Researcher: Which surface of the target does this nanobody cover?

Modeller: A mostly helical patch, with adjoining loops, on the transposon-transfer assisting protein from Eubacteriales. It mixes hydrophobic side chains with charged ones. Every structure and binding effect here is a computed estimate, plausible but unmeasured.

Researcher: The target sequence is: MIEFSPDEKMMILLYSPGTRSGLIAELKMMQSQLMISEKRLLRLSESVLQKLNKMNDAEFEDMDFFE

The starting nanobody is: QVQLQESGGGLVQAGGSLRLSCAASGNTSNISATGWYRQAPGKERELVASISRRGRAQYADSVKGRFTISRDNAKNTVYLQMNSLKPEDTAVYYCAAVTTRRLPGSSYRGKGTMYWGQGTQVTVSS

Computed backbone of the complex, before any changes:
Amino acid sequence: MIEFSPDEKMMILLYSPGTRSGLIAELKMMQSQLMISEKRLLRLSESVLQKLNKMNDAEFEDMDFFE
Amino acid sequence: QVQLQESGGGLVQAGGSLRLSCAASGNTSNISATGWYRQAPGKERELVASISRRGRAQYADSVKGRFTISRDNAKNTVYLQMNSLKPEDTAVYYCAAVTTRRLPGSSYRGKGTMYWGQGTQVTVSS
Repeated sequence: MIEFSPDEKMMILLYSPGTRSGLIAELKMMQSQLMISEKRLLRLSESVLQKLNKMNDAEFEDMDFFE
Repeated sequence: QVQLQESGGGLVQAGGSLRLSCAASGNTSNISATGWYRQAPGKERELVASISRRGRAQYADSVKGRFTISRDNAKNTVYLQMNSLKPEDTAVYYCAAVTTRRLPGSSYRGKGTMYWGQGTQVTVSS
């Protein structure tokens, strides 16, 4: 079972448009704009992306990020 | 626009307790989650606890069983009760809120915005 940490869930709330593919796109766009000093955001977003790649759209939609 | 104001920080001996408050004002109806983050000297900022619109609380492993997040909707205020404090809990604590937009008639929503308070210092002496 793929689980997100509490901090990862906050990132998902911040960046997700509501779909798995959209969230992947938004996180990659955010990463391209990070300053080199922003290592926490880079590491956190890489962790989220790895987990998103291991799930399908139905699994993502079934998760309770928004309530 | 959301404004967040923290209070309740201070100096306390190990084993003691503190209660932090985060009062939200402005357009608070779109807040989907509120969280407490902390940053100790030389360390990265980390999420300590969060609470969702529906009241679901989540915690970092390092504080489970010692800290409790709660919300008073009438006051638009989120609290962090910190018990059994340890010197490693010493940090600046920041309140953060994520607002999100929803598409009409859908669970689909646009990207959120994160708002931060200015932070409150918590110092735990040994």

Modeller: Numbering is sequential along each chain, with no antibody scheme. Residues are the binder's unless I call them the target's. Each design builds on the best so far, the incumbent.

Researcher: True or false: Gln58→Tyr/Tyr108→Gly/Lys111→Arg would boost affinity.

Modeller: False; predicted affinity drops. Originally, Gln58 in CDR2 hydrogen-bonds to target Lys9, while in CDR3 Tyr108 rests on target Pro17 and Gly18, and Lys111 forms a salt bridge with target Glu26. The variant cannot be placed reliably, and no single mutation takes the blame.

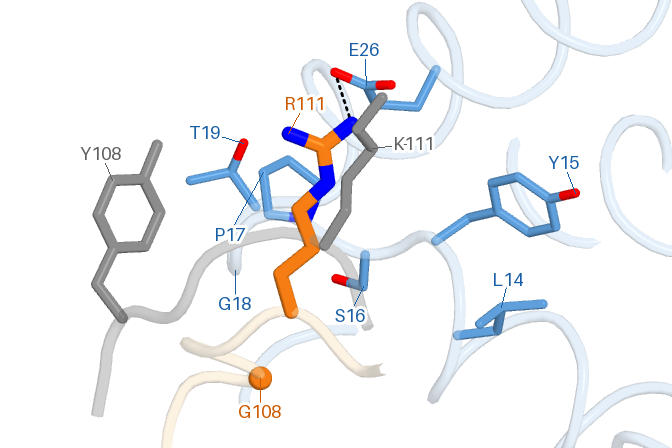
Lys111→Arg and Tyr108→Gly near target Pro17 and Glu26, with old side chains gray, new ones orange and target residues blue. Here and below, any dashes link polar atoms that lie close in one sampled model; the discussion ignores those that don't recur across predictions.

Researcher: What change is expected from Tyr108→Ala/Arg109→Met/Lys111→Val?

Modeller: A decrease in predicted affinity. Arg109 lies against target Phe66 and shares a backbone hydrogen bond with target Pro17. The new pose is uncertain, but valine cannot replace Lys111's salt bridge, which may contribute.

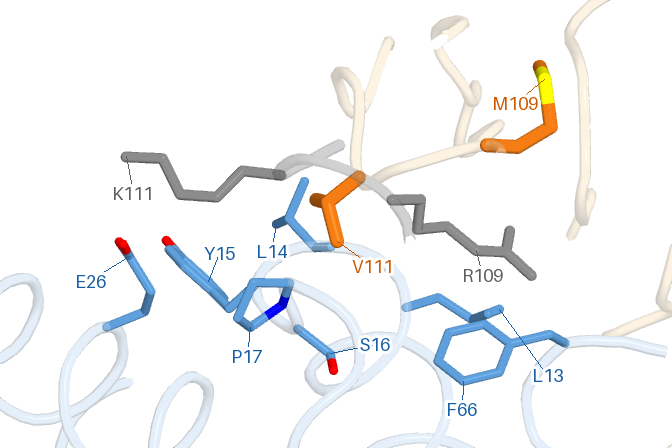
Lys111→Val and Arg109→Met, overlaid on the earlier pose, near target Glu26 and Phe66.

Researcher: Where does Met114→Glu stand against the incumbent?

Modeller: Behind it in predicted binding. Met114 in CDR3 makes a hydrophobic contact with target Leu14. Glutamate puts a charge there, but without a dependable pose the cause stays open.

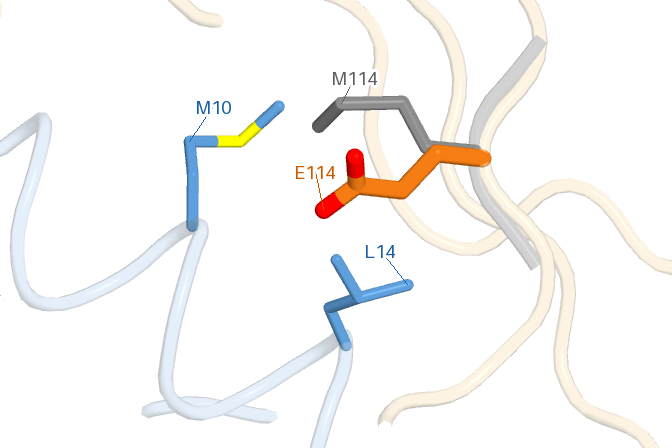
Met114→Glu, overlaid on the earlier pose, beside target Met10 and Leu14.

Researcher: Which way does affinity move with Gly35→Ser/Arg109→Asn?

Modeller: Downward, by prediction. Gly35 in CDR1 just grazes target Met10. Serine might crowd that spot, or the shorter asparagine might lose Arg109's contact with target Phe66; the variant's placement is unresolved.

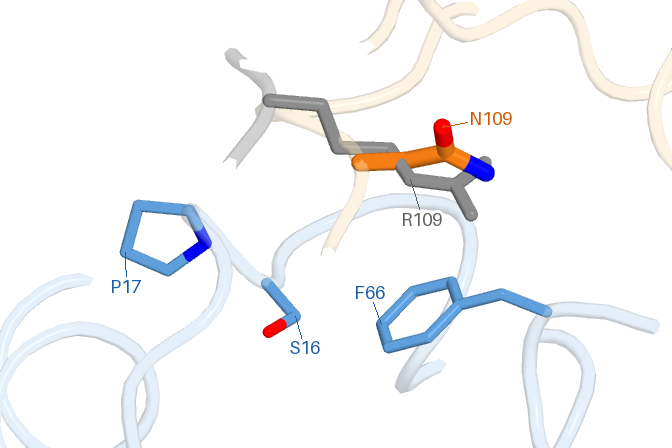
Arg109→Asn, overlaid on the earlier pose, near target Pro17 and Phe66.

Researcher: True or false: Gln58→Glu would strengthen binding.

Modeller: True; predicted affinity rises, and this becomes the incumbent. Glutamate has nearly glutamine's shape and still sits against target Pro6 and Lys9, but the hydrogen bond to that lysine becomes a salt bridge. Adding a complementary charge while preserving the fit probably explains the gain.

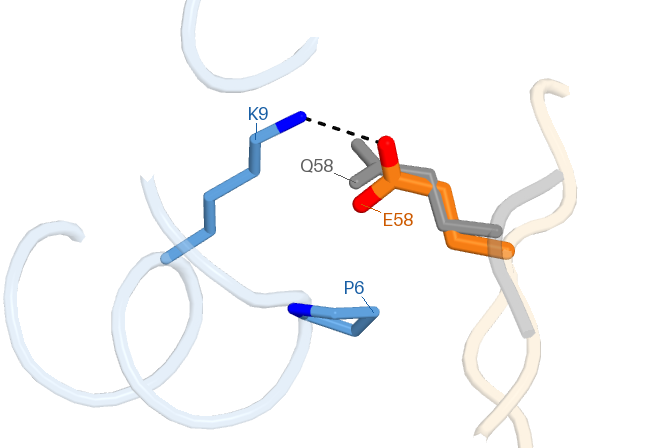
Gln58→Glu beside target Pro6 and Lys9.

Researcher: What should we expect from Gly35→Phe/Gly112→Ile?

Modeller: A large decrease in computed affinity, with no trustworthy pose. Gly112 in CDR3 hydrogen-bonds, backbone to backbone, with target Leu14, and Gly35 borders target Met10. Glycine permits close approaches that either bulky replacement could obstruct.

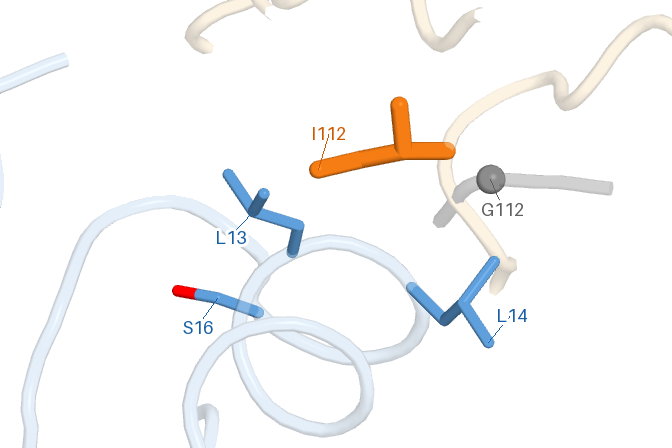
Gly112→Ile near target Leu13, Leu14 and Ser16.

Researcher: Where does Gly112→Pro stand?

Modeller: Far behind the incumbent in modelled binding, and its placement is uncertain. Proline restricts the backbone and lacks an amide hydrogen, so it plausibly disrupts the pairing with target Leu14.

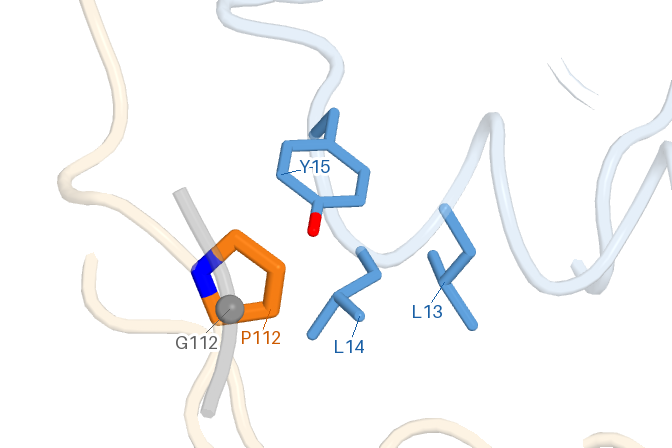
Gly112→Pro near target Leu13, Leu14 and Tyr15.

Researcher: Which direction does Ser32→Trp take affinity?

Modeller: Sharply downward in the prediction. Both side chains at this CDR1 position touch target Leu13. Ser52 gains a hydrogen bond to the backbone of target Phe66, but Ala33 loses contact with target Met10, suggesting that the large ring shifts the binder.

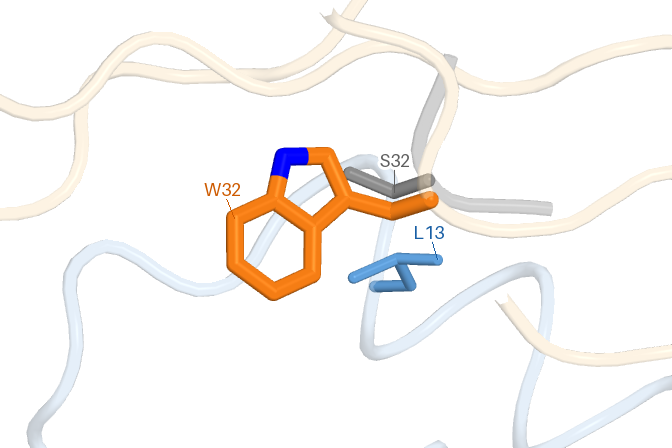
Ser32→Trp beside target Leu13.

Researcher: True or false: Ser32→Val/Glu58→Asn/Thr100→Asp would raise affinity.

Modeller: False; it is predicted to fall. Residue 32 moves from target Leu13 to target Phe66, residue 58 trades its salt bridge with target Lys9 for a hydrogen bond, and residue 100 in CDR3 leaves target Leu13. New contacts, from Arg56 to target Glu67 and Val98 to target Met10, apparently fail to compensate.

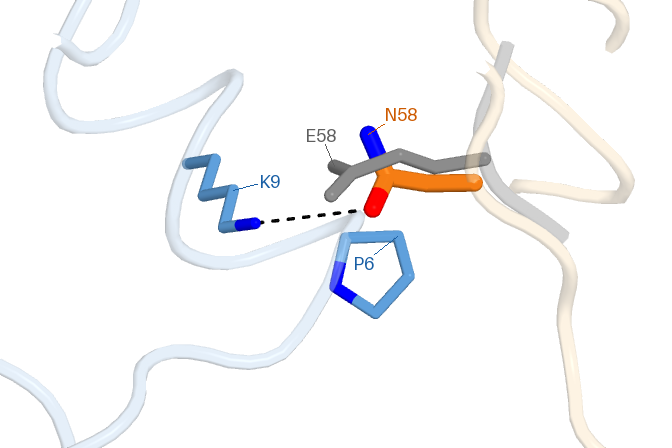
Glu58→Asn beside target Pro6 and Lys9.

Researcher: What is the expected affinity change for Ser107→Gly/Tyr108→Val?

Modeller: A predicted increase, so both CDR3 mutations carry forward. Residue 107 gives up a faint contact with target Gly18, and Val108 settles there, whereas the incumbent's tyrosine leans on target Pro17. Arg53 gains a salt bridge with target Glu67, and Lys111 a backbone hydrogen bond with target Ser16. The smaller pair may let the loop seat better, though neither earns separate credit.

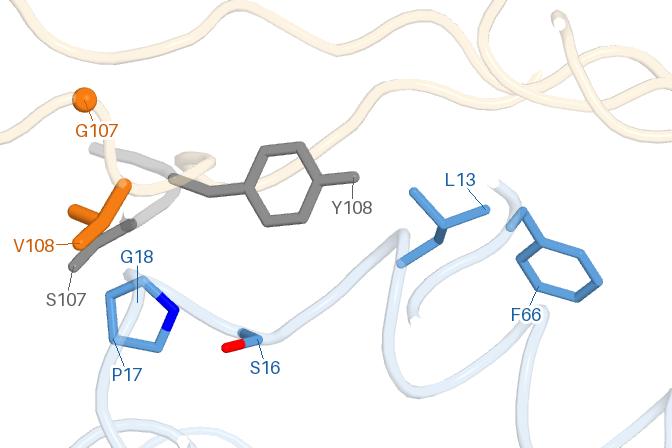
Ser107→Gly/Tyr108→Val near target Ser16, Pro17 and Gly18.

Researcher: How does Arg101→Tyr/Met114→Glu compare with that incumbent?

Modeller: It falls far behind in predicted binding. Position 101 in CDR3 makes no consistent target contact either way, and Glu114 still touches target Leu14. The contacts don't explain the loss.

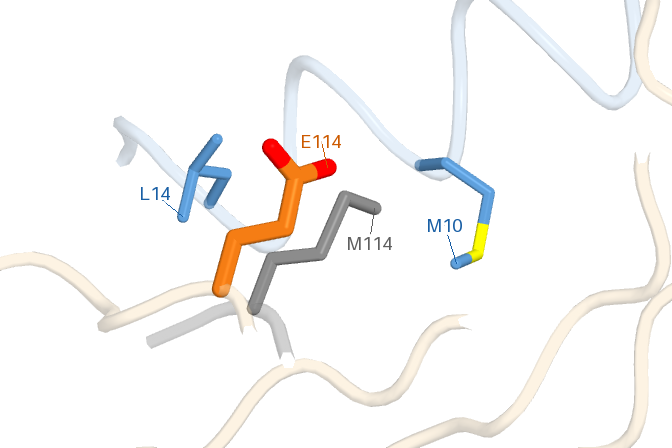
Met114→Glu near target Met10 and Leu14.

Researcher: Which way does affinity go with Met114→Glu alone on this incumbent?

Modeller: Steeply downward, as modelled, so the loss needs no change at 101. The contact with target Leu14 survives, but Arg54 comes off target Glu67 and Val108 off target Gly18. The effect seems to spread across the interface.

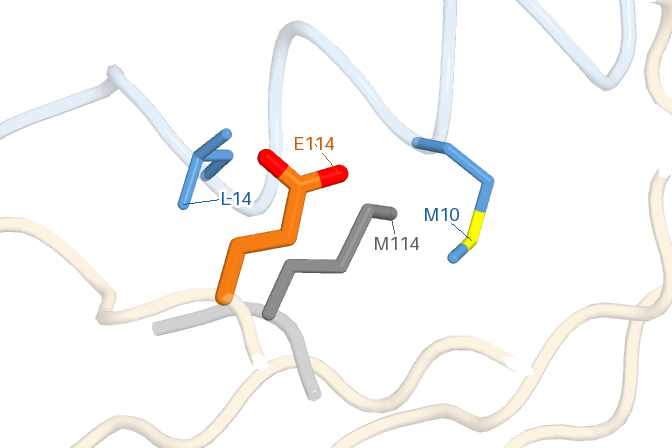
Met114→Glu with target Met10 and Leu14.

Researcher: True or false: Ser52→Leu/Arg54→Asn/Val98→Tyr would improve binding.

Modeller: False; computed affinity falls a long way, and no clear pose emerges. In CDR2, Ser52 skims target Phe66 and Glu67, and Arg54 forms a salt bridge with the latter. Val98 in CDR3 meets target Leu13 and Leu14 in the starting complex. Lost charge and added bulk are both plausible causes.

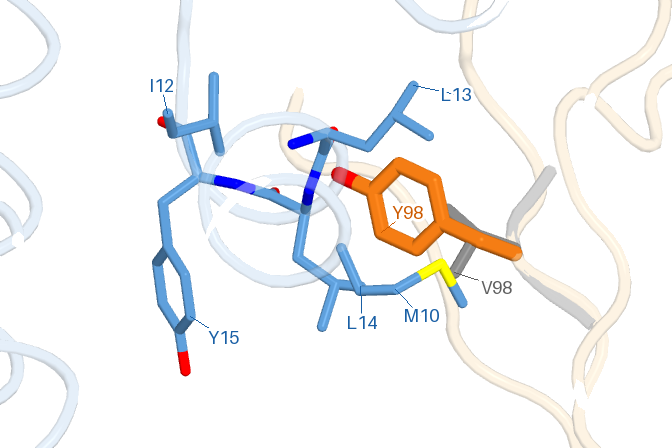
Val98→Tyr, overlaid on the earlier pose, near target Met10, Leu13 and Leu14.

Researcher: What change is expected from Ser32→Ile?

Modeller: A decrease in modelled affinity. Serine here only brushes target Leu13 and Phe66. Isoleucine meets that leucine more fully, but Lys111 loses its backbone bond to target Ser16 and its packing against target Glu26. A local gain apparently costs more elsewhere.

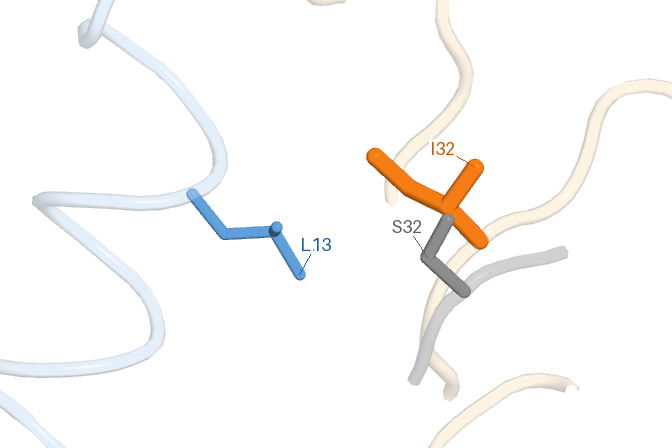
Ser32→Ile beside target Leu13.

Researcher: Where does Arg102→Ala/Gly110→Asp stand?

Modeller: Far behind in predicted binding, with its pose unsettled. Within CDR3, Arg102 has no lasting target contact, while Gly110 lightly touches target Leu13, Ser16 and Pro17. Aspartate might crowd that stretch, or either mutation might reshape the loop.

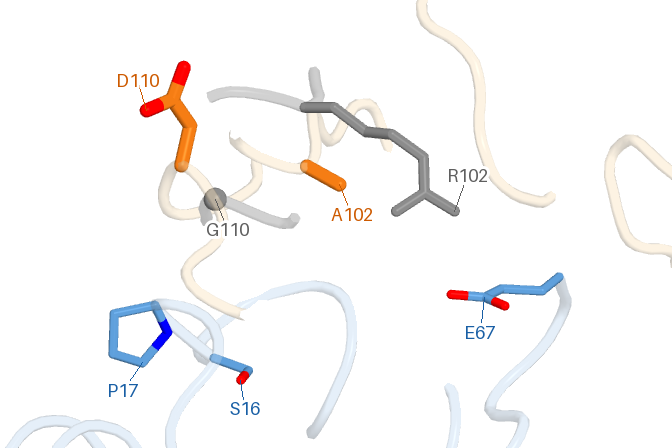
Arg102→Ala/Gly110→Asp with target Ser16, Pro17 and Glu67.

Researcher: Which direction does affinity move with Thr99→Val/Gly107→Ser/Met114→Glu?

Modeller: Upward in the prediction, making this the incumbent. CDR3 positions 99 and 107 have no stable target contact before or after, residue 114 stays on target Leu14, and Arg53 loses its salt bridge with target Glu67. None of that explains the gain. Since Met114→Glu alone harms the same parent, its effect seems to depend on one or both companions, perhaps through loop shape.

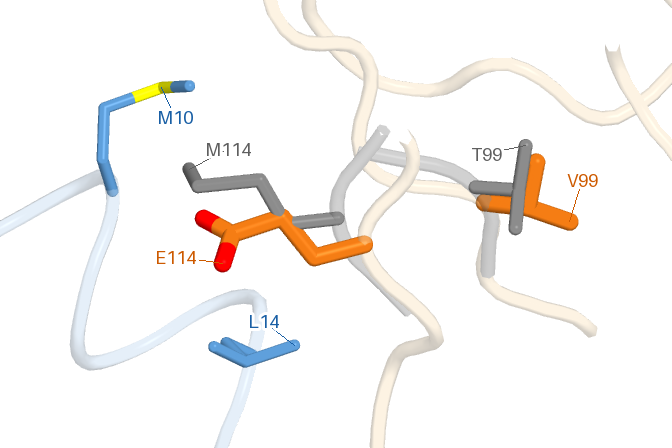
Met114→Glu and Thr99→Val with target Met10 and Leu14.

Researcher: True or false: Gly35→Leu/Val98→Phe would boost affinity.

Modeller: False; expected affinity drops heavily. Gly35 lies at the edge of target Met10, and Val98 rests against target Leu13. The variant has no reliable placement; my inference is that the larger side chains lack room, despite matching the hydrophobic surface.

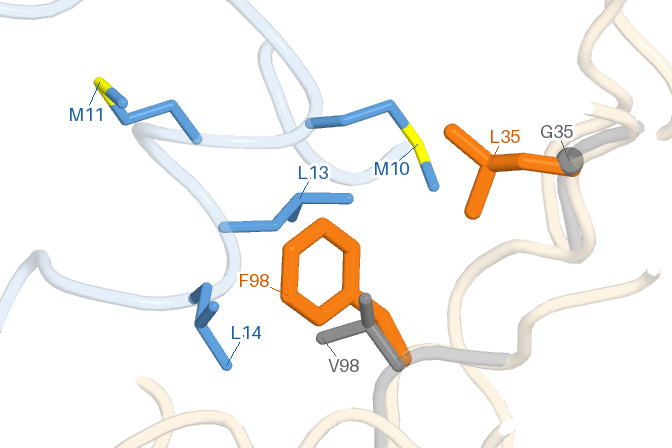
Gly35→Leu/Val98→Phe, overlaid on the earlier pose, near target Met10 and Leu13.

Researcher: What is the expected change for Gly35→Ser/Gly112→Phe?

Modeller: A large predicted decrease. In this incumbent, Gly112 hydrogen-bonds to the backbones of both target Leu13 and Leu14. The new arrangement is uncertain, but a phenyl ring could block that approach, and Ser35 may add to the cost.

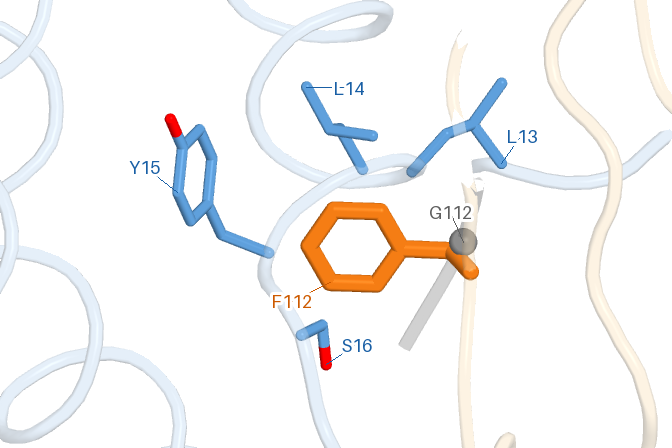
Gly112→Phe, overlaid on the earlier pose, near target Leu13 and Leu14.

Researcher: Where does Gly35→Val/Arg54→Tyr/Glu114→Thr stand against the incumbent?

Modeller: Far behind in computed binding. The replaced residues adjoin target Met10, Glu67 and Leu14 respectively, and the new contacts cannot be established. Every design replacing Gly35 fares worse, though always alongside other mutations.

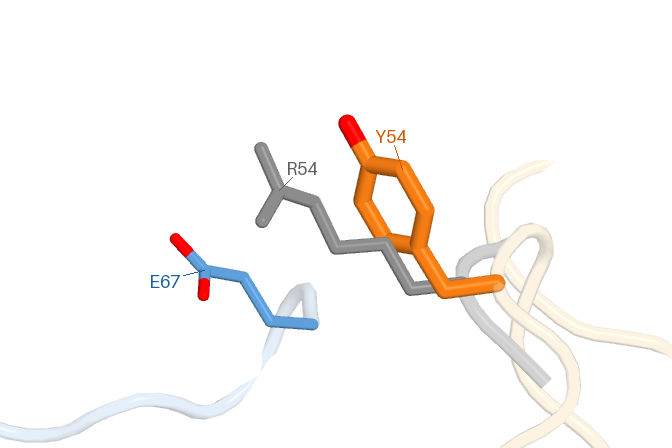
Arg54→Tyr, overlaid on the earlier pose, beside target Glu67.

Researcher: Which design is best overall?

Modeller: The one carrying Gln58→Glu/Thr99→Val/Tyr108→Val/Met114→Glu, with position 107 back to serine. It is predicted to bind far better than the start, with moderate confidence in its interface.

Its sequence is: QVQLQESGGGLVQAGGSLRLSCAASGNTSNISATGWYRQAPGKERELVASISRRGRAEYADSVKGRFTISRDNAKNTVYLQMNSLKPEDTAVYYCAAVVTRRLPGSSVRGKGTEYWGQGTQVTVSS

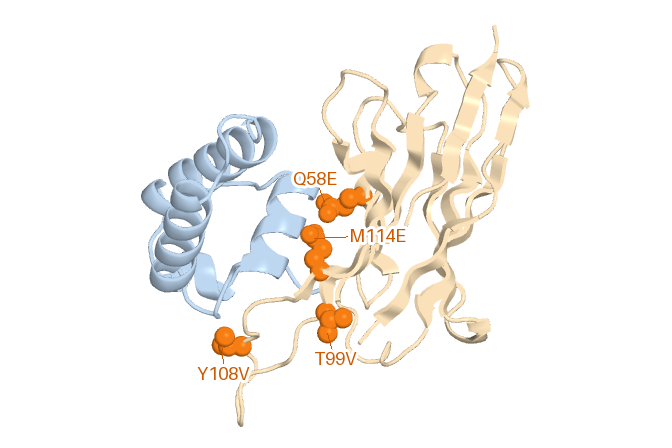
The whole final complex, with the target pale blue, the binder pale orange and side chains differing from the start as orange spheres.

Researcher: What does this target want from a binder?

Modeller: The predictions favor complementary charges: Glu58 against target Lys9, Lys111 against target Glu26, and framework Glu44 against target Arg43. Only Glu58 has support from an isolated mutation. Ser52, Arg54 and Arg56 gather around target Glu67, while Thr100 and Arg109 cover target Phe66.

They also favor modest hydrophobic side chains: Ala33 on target Met10, Val98 on target Leu13, Val108 on target Gly18, and framework Leu47 on target Pro6 and Asp7, although positions 33, 44 and 47 are never varied. CDR3 pairs its backbone with target Leu13, Leu14 and Ser16, an approach that appears to need glycine at 112.

The predictions argue against enlarging Ser32 or replacing Gly112 and, less directly, against bulk at 35, 98 and 110. Glu114, on target Leu14, is favored only together with Val99 and Ser107, so avoid introducing it alone.